# Fitting a nanobody to a helical face of a Fis family regulator

Oily side chains bind well when they escape water, while charged and polar groups pay for burial unless they find partners. Our site, a mostly helical surface on a Fis family transcriptional regulator from Paraburkholderia, mixes both kinds. How does a nanobody cover one without stranding the other?

The target sequence: MLRKKFSPPTPLPHRSARLRAIDQSPLPKEELLRLALRYHFALRWLDSDDGQLEHFVLLAQHFMIARSLCRLGCQQIPETTLADADAAISAWTNKGIQTGVFRVDRAAFDAIQAFLLAHDEQLRTASRAAVSVALADLAEMRQKAVENNAQPHSPLPAKMPEISAAGRS

The starting nanobody: QVKLQESGGGLVQPGESLTLSCAVSVRIDGPLSMGWYRQAPGKQREMVASIGIFGGTDYLDSVKGRFTVSRDNTKNTVKLQMNSLKPEDTAIYYCNARTVGDDSIENYWGQGTQVTVSS

Co-folded model of the target and the binder:
């Protein structure tokens, strides 16, 4: 069930100040499990006939979170693991958008799975402060994408999401 | 604002080389992937090359070994080195950037640059 994205913690107002002032403890195990189930199941859906665009969106979001955590000095993911997952997510998302069929092959599955396993460990060892910054970075990037799509552009239309379910109260 | 500006197109003879360049005005952390598409007269637009944030690449089969895509995240640029050009490579080449939006993948396109390989 991928109807709902994980619900990030409420962003703090000052990213750098948050890192200096915020709790250095890790995420609770229940929250880690909830995150991991969502992105591991997204990959499983893409290994089936039932894959959808939102499964790639979730994987891309976690890839961006992982990149942010690496830049913050959290547990590093090997460069080859990142490069292989990067190529696989990008190529198969592009193919899915073109064909309407959202799946991965075995090589892409293996590359993305290796990344997700490394990301499991990255999230397990990261501080809540670092994860909050990574989530704030992702939220800022998503906000800028929405604002850009609200303006008329002559080249090609971006596909607007039909569902904006993040942060449902 | 996302703005893409292509350069480097032109007219060449078969076997010659060109380098296309595309500058993106968005912060480097924005685009998930960047790449190049082309459209010849009367044909559909096709992916030529793409490159992700960490350098993962994908190529159209007919250009593998002749074209190389590269990305400089500090300058927000993507380049396409096109070697051993053939008349069938003649097309308008478009820069593309894809970003992660709210529950979506968003596409941004440049205006295109003409590449003509004389027959």
């Amino acid at each position: 069930m991928l109807r709902k994205k994980f619900s990030p913690p409420t962003p703090l107002p000052h990213r750098s100040a948050r890192l200096r002032a915020i709790d250095q403890s890790p995420l609770p195990k229940e929250e880690l499990l909830r995150l991991a189930l969502r992105y591991h199941f997204a990959l499983r859906w893409l290994d089936s006939d039932d894959g959808q665009l939102e499964h790639f969106v979730l994987l891309a979001q976690h890839f961006m979170i992982a990149r942010s955590l690496c830049r913050l000095g959290c547990q590093q993911i090997p460069e080859t693991t990142l490069a292989d997952a990067d190529a696989a997510i990008s190529a198969w998302t592009n193919k899915g958008i073109q064909t309407g069929v959202f799946r991965v092959d075995r090589a892409a599955f293996d590359a993305i799975q290796a990344f997700l396993l490394a990301h499991d460990e990255q999230l397990r060892t990261a501080s809540r402060a670092a994860v909050s910054v990574a989530l704030a970075d992702l939220a800022e990037m998503r906000q800028k994408a929405v604002e850009n799509n609200a303006q008329p552009h002559s080249p090609l239309p971006a596909k607007m999401p039909e569902i904006s379910a993040a942060g449902r109260s | 604002q996302v703005k893409l500006q292509e350069s480097g197109g032109g007219l060449v003879q078969p076997g010659e080389s060109l380098t296309l360049s595309c500058a993106v005005s968005v912060r480097i952390d924005g685009p998930l992937s960047m790449g190049w598409y082309r459209q010849a007269p009367g044909k559909q637009r096709e992916m030529v090359a793409s490159i992700g944030i960490f350098g993962g690449t994908d190529y159209l089969d007919s250009v593998k070994g002749r074209f190389t895509v590269s990305r400089d995240n500090t300058k927000n640029t993507v380049k396409l080195q096109m070697n051993s050009l053939k008349p069938e490579d003649t097309a308008i080449y478009y820069c593309n950037a894809r970003t992660v939006g709210d529950d979506s993948i968003e596409n941004y396109w440049g205006q295109g640059t003409q590449v003509t390989v004389s027959s």

Numbering runs sequentially along each chain, rather than by an antibody scheme. Nothing here is measured in a lab: the structures are computed, and each effect is judged from a model's assessment of the interface.

At the start, CDR1 lies near target R67 and K144, CDR2 hydrogen-bonds to target D86, and CDR3 reaches target N94 and R142. Every mutation is in the binder, and each variant is built on and compared with the best design so far, the incumbent.

## The loops against the helices

We begin with R27P and F54G, which together are predicted to impair binding. Binder R27 sits near a like charge, target K144, while binder F54 packs on target F63, R67, L82 and D86. The variant has no reliable pose. Proline restricts a backbone and glycine loosens it, so either might unsettle its loop.

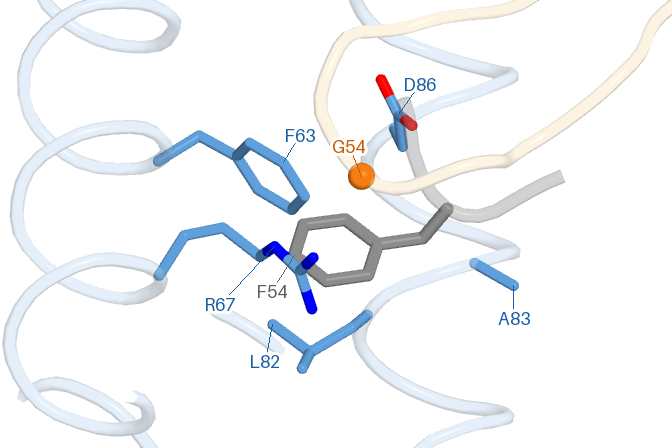
F54G beside target F63, R67, L82 and D86, with the old side chain gray, the new one orange and target residues blue. Each close-up shows one of several predicted models, with close polar atoms joined by dashes; the discussion ignores those that don't recur across predictions.

D29L with S104R leaves predicted binding about the same. Binder position 29 trades salt bridges to target R67 and R71 for packing on M64, D137 and M141 in a shifted pose, perhaps an even exchange. Binder residue 104 only grazes target V57 either way.

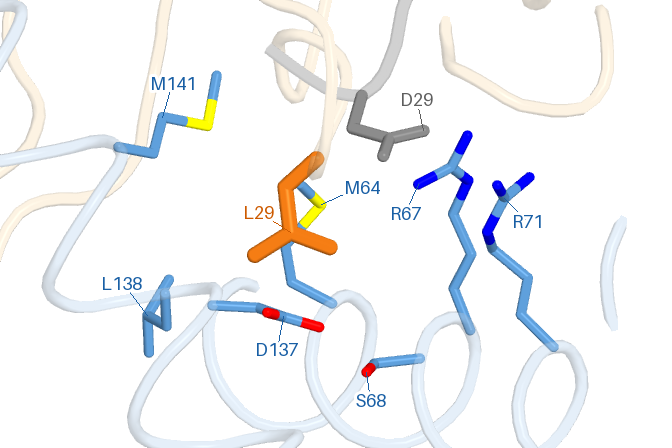
D29L among target M64, R67, R71, D137 and M141.

Pairing D102E with E106V also makes no clear difference to predicted binding. As the pose moves, binder 102 swaps its salt bridge to target R142 for packing there and backbone hydrogen bonds with Q61 and R142. Binder V106 packs on target N149, and binder Y37 gains a hydrogen bond to target N94. We keep the starting design.

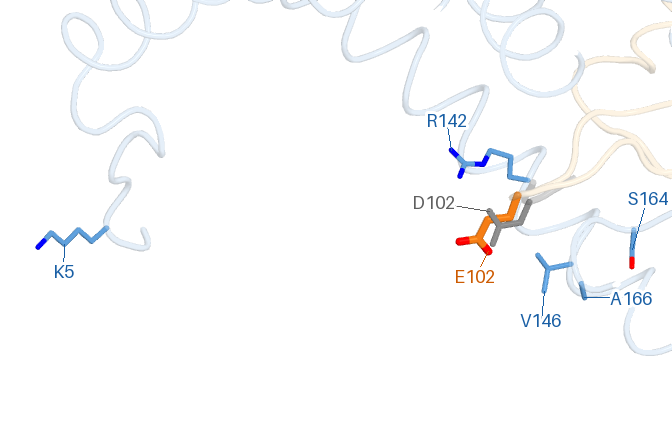
D102E near target R142 and V146.

F54A, on its own, is predicted to improve binding. Alanine keeps the packing on target F63, L82 and D86 and the backbone hydrogen bond to D86, giving up R67 as the pose shifts. The ring appears dispensable, and a methyl may let CDR2 settle more comfortably. This variant becomes the incumbent.

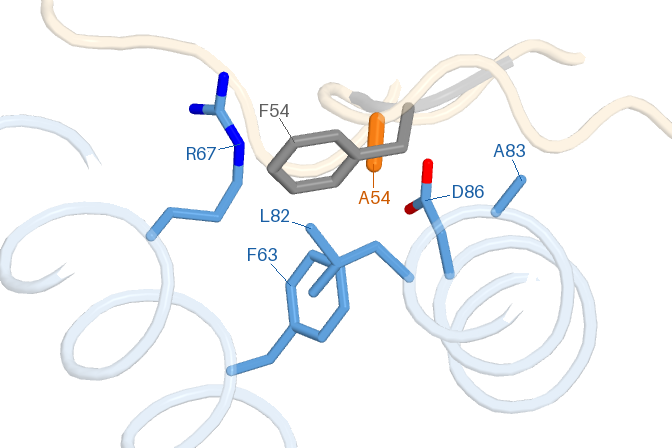
F54A facing target F63, R67, L82 and D86.

## The flanks of CDR3

With E106D, predicted binding is essentially unchanged. In the incumbent, binder E106 hydrogen-bonds to target N149, which the shorter aspartate hardly reaches. That bond seems to be worth little, and we leave the mutation behind.

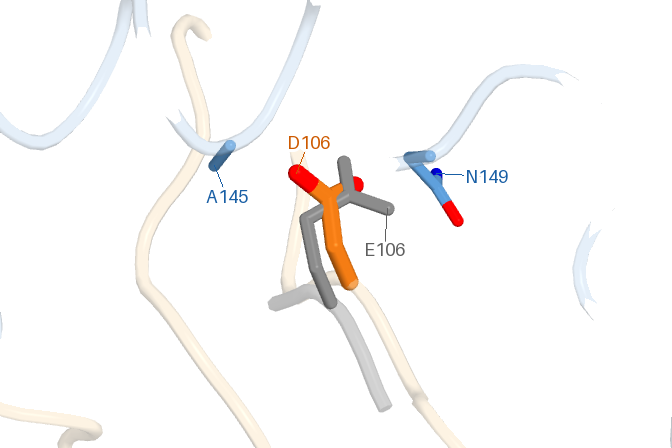
E106D beside target A145 and N149.

Next come S104T and E106A, a pair predicted to improve binding. Binder 104 goes from brushing target V57 to packing on P152. Binder 106 gives up its bond to target N149 and lightly touches A150, Q151 and P152. Threonine's added methyl could help, as could shedding a charge, but we cannot divide the credit. Both carry forward.

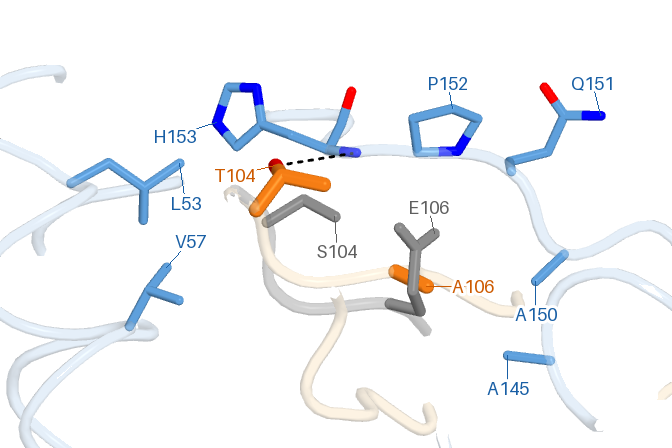
S104T and E106A near target V57, A150, Q151 and P152.

V26T together with V100N is predicted to impair binding. Binder 26 loses its faint touch on target N148. Binder V100 packs on target A60 and Q61, whereas asparagine merely skims the surroundings. Both mutations make a nonpolar side chain polar, plausibly sacrificing packing without earning a hydrogen bond.

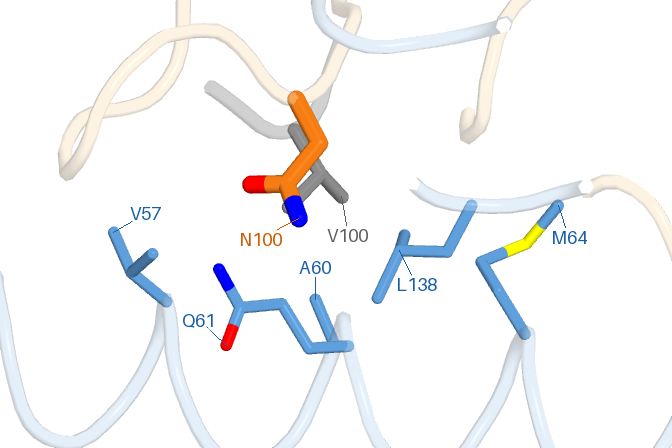
V100N among target V57, A60, Q61, M64 and L138.

## The CDR2 turn and neighbouring loops

For G56L with A106L, the model predicts severely impaired binding. In the incumbent, the backbone of binder G56 hydrogen-bonds to target D86, and binder A106 sits lightly against the target loop around Q151. The variant finds no dependable pose, so crowding at either place remains a guess.

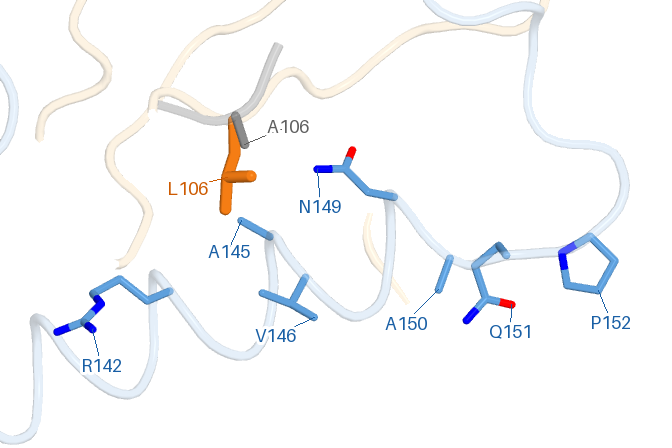
A106L near target N149, A150, Q151 and P152.

Combining S33Y and G101Q is predicted to impair binding sharply. Binder S33 grazes target S90 and N94, and tyrosine only grazes S90. Binder 101 loses its backbone hydrogen bond to target Q61, while binder I53 comes off target M64. The added bulk seems to disturb the loops without buying firm contact.

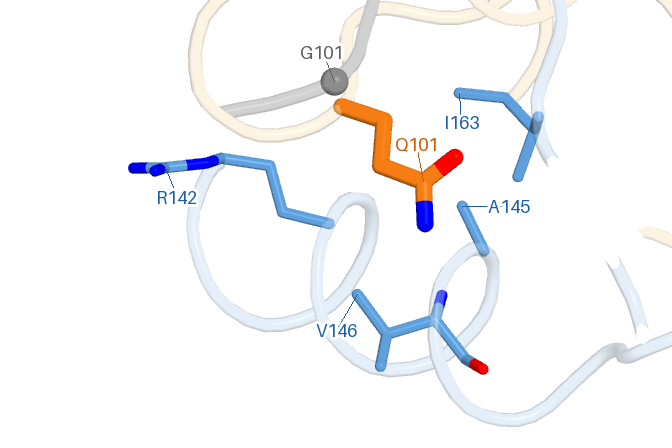
G101Q near target R142, A145 and V146.

G56R plus D102N is likewise predicted to impair binding greatly. Binder R56 packs on target A87, but in the shifted pose neither it nor G55 bonds to target D86, and binder A54 leaves target F63. Binder 102 loses its salt bridge to target R142. New CDR3 contacts with target M141 and A145 apparently cannot compensate.

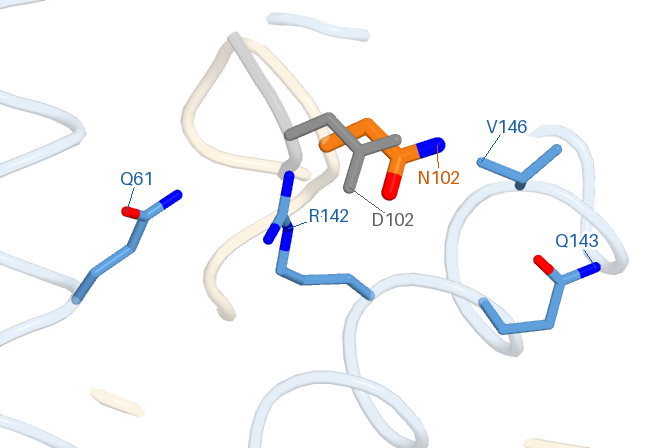
D102N beside target Q61, R142 and V146.

S33Y returns, now with N107D, and is predicted to impair binding in this pairing too. The tyrosine packs on target I89 and S90 and hydrogen-bonds to the S90 backbone. However, the pose moves, binder 107 loses its backbone bond to target Q151 and its packing on S154, and binder R98 stops packing on target N94. Tyrosine is a suspect, though never tested alone.

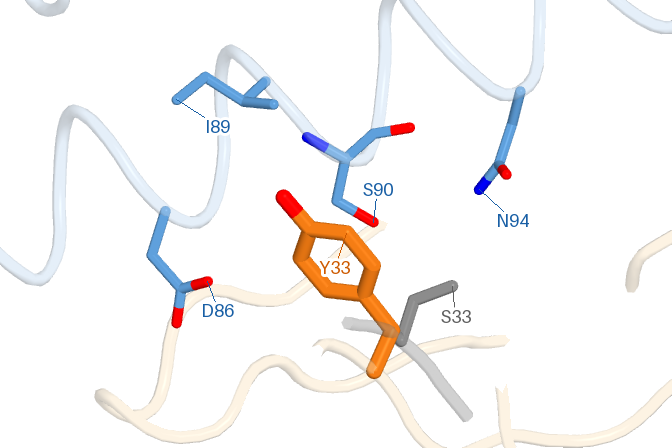
S33Y among target D86, I89, S90 and N94.

G56M and R98K together are predicted to impair binding heavily. At stake are binder G56's bond to target D86 and binder R98's hydrogen bond to target N94 and packing on N94 and I97. No trustworthy pose emerges. Glycine can adopt backbone angles that other residues resist, which might explain why every replacement at 56 so far accompanies a large setback.

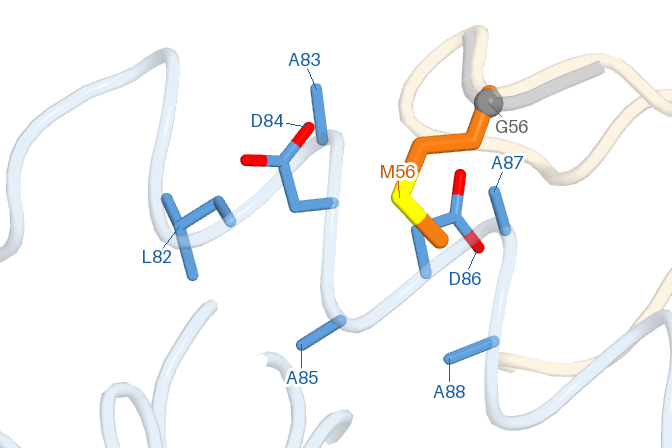
G56M near target A83, D86 and A87, with the variant laid onto the earlier design's pose.

## The base of CDR3

R98I with N107Q is predicted to improve binding. Isoleucine drops the hydrogen bond to target N94 but still packs there. Binder 107 leaves target Q151 and S154 to brush I97, Q98 and M160. In the new pose, binder S33 packs on target S90 and binder M47 on target N94, suggesting a snugger fit along this helix. Binder I53 leaves target M64 here too, so that loss alone is unlikely to explain earlier setbacks. This is our new incumbent.

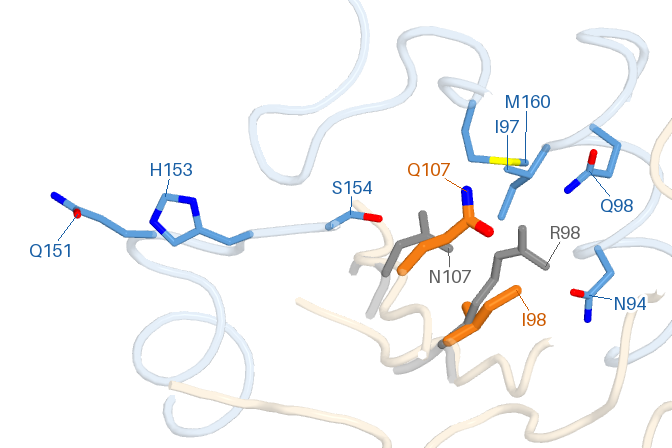
R98I and N107Q near target N94, I97, Q98, Q151 and M160.

The combination of I98P and I105L is predicted to impair binding badly. The incumbent packs binder I98 on target N94 and binder I105 on target L53 and V57; the variant has no convincing pose. Proline removes a backbone NH and may distort the base of the loop, though leucine's different branching could also matter.

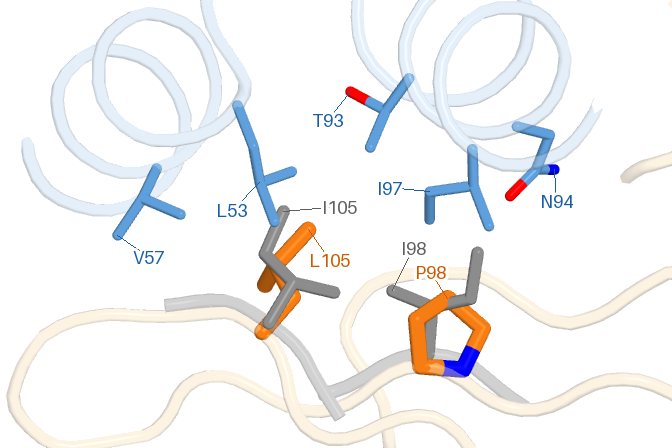
I98P and I105L beside target L53, V57, N94 and I97.

## CDR1 and CDR2

Now take G30D and P31I, which are predicted to improve binding. Where binder G30 only skims target M64 and M141, aspartate forms a salt bridge with K144. Binder 31 has no steady contact before or after, though removing proline may free the loop. Packing also appears between binder V26 and target N148, binder I53 and target M141, and binder I105 and target I97. We keep both mutations.

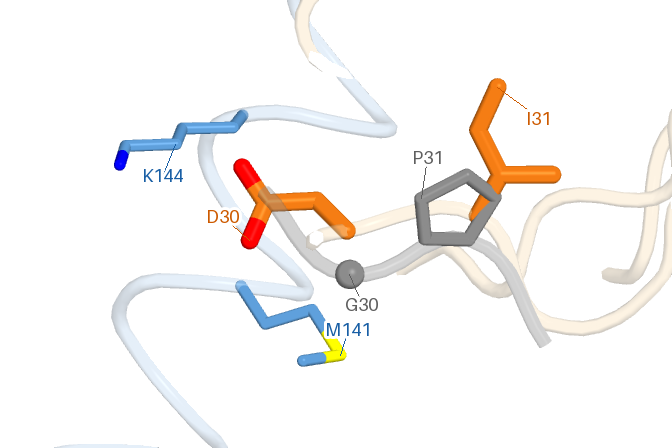
G30D and P31I near target M141 and K144.

D30V with G56F is predicted to impair binding by a wide margin. Valine cannot form the salt bridge to target K144, and phenylalanine puts a ring where binder glycine bonds to target D86. Without a reliable pose, we cannot separate the two effects.

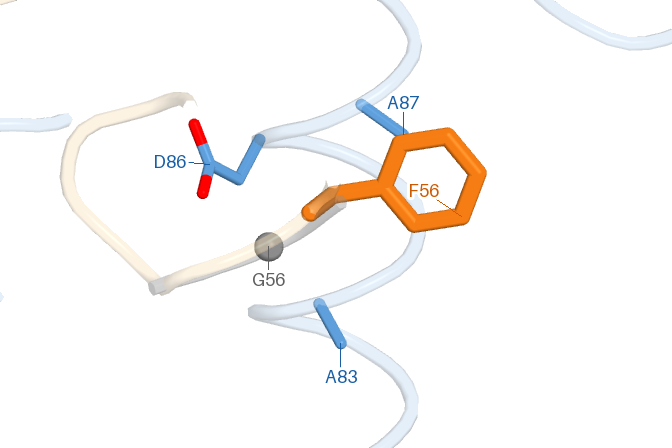
G56F beside target A83, D86 and A87.

## The whole interface

The best design carries G30D, P31I, F54A, R98I, S104T, E106A and N107Q. Its modelled interface is confident, and it is predicted to bind far better than the start.

Its sequence: QVKLQESGGGLVQPGESLTLSCAVSVRIDDILSMGWYRQAPGKQREMVASIGIAGGTDYLDSVKGRFTVSRDNTKNTVKLQMNSLKPEDTAIYYCNAITVGDDTIAQYWGQGTQVTVSS

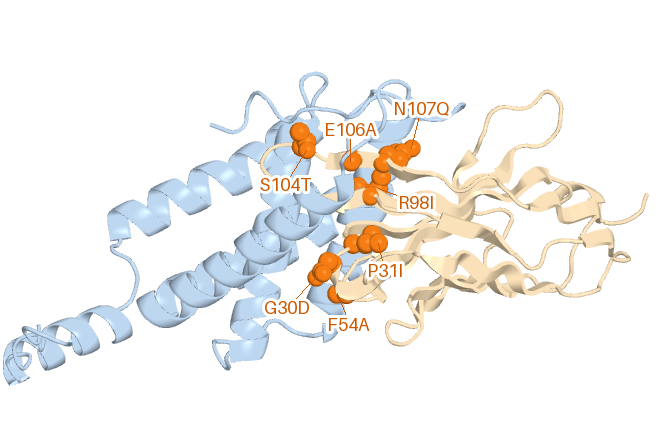
The final complex, with the target pale blue, the binder pale orange and side chains that differ from the start as orange spheres.

So what does this target want? The predictions favor a compact CDR2 turn, with the backbone of binder residues 53 to 56 bonding to target D86, alanine at 54 against target F63, and glycine at 56. Around target N94, they favor hydrogen bonds from binder S33, Y37 and N96, with nonpolar packing from M47 and I98. Binder I105 covers target L53, V57 and I97, while binder G101 and D102 make backbone bonds with target R142. An acid at binder 30 suits target K144, and threonine at 104 with alanine at 106 suits the CDR3 flank.

The predictions argue most consistently against bulk at binder 56. They also caution against tyrosine at 33, proline at 98, and polar or bulky replacements at 100 and 101. Each of those warnings comes from paired mutations, so none is pinned on one residue alone.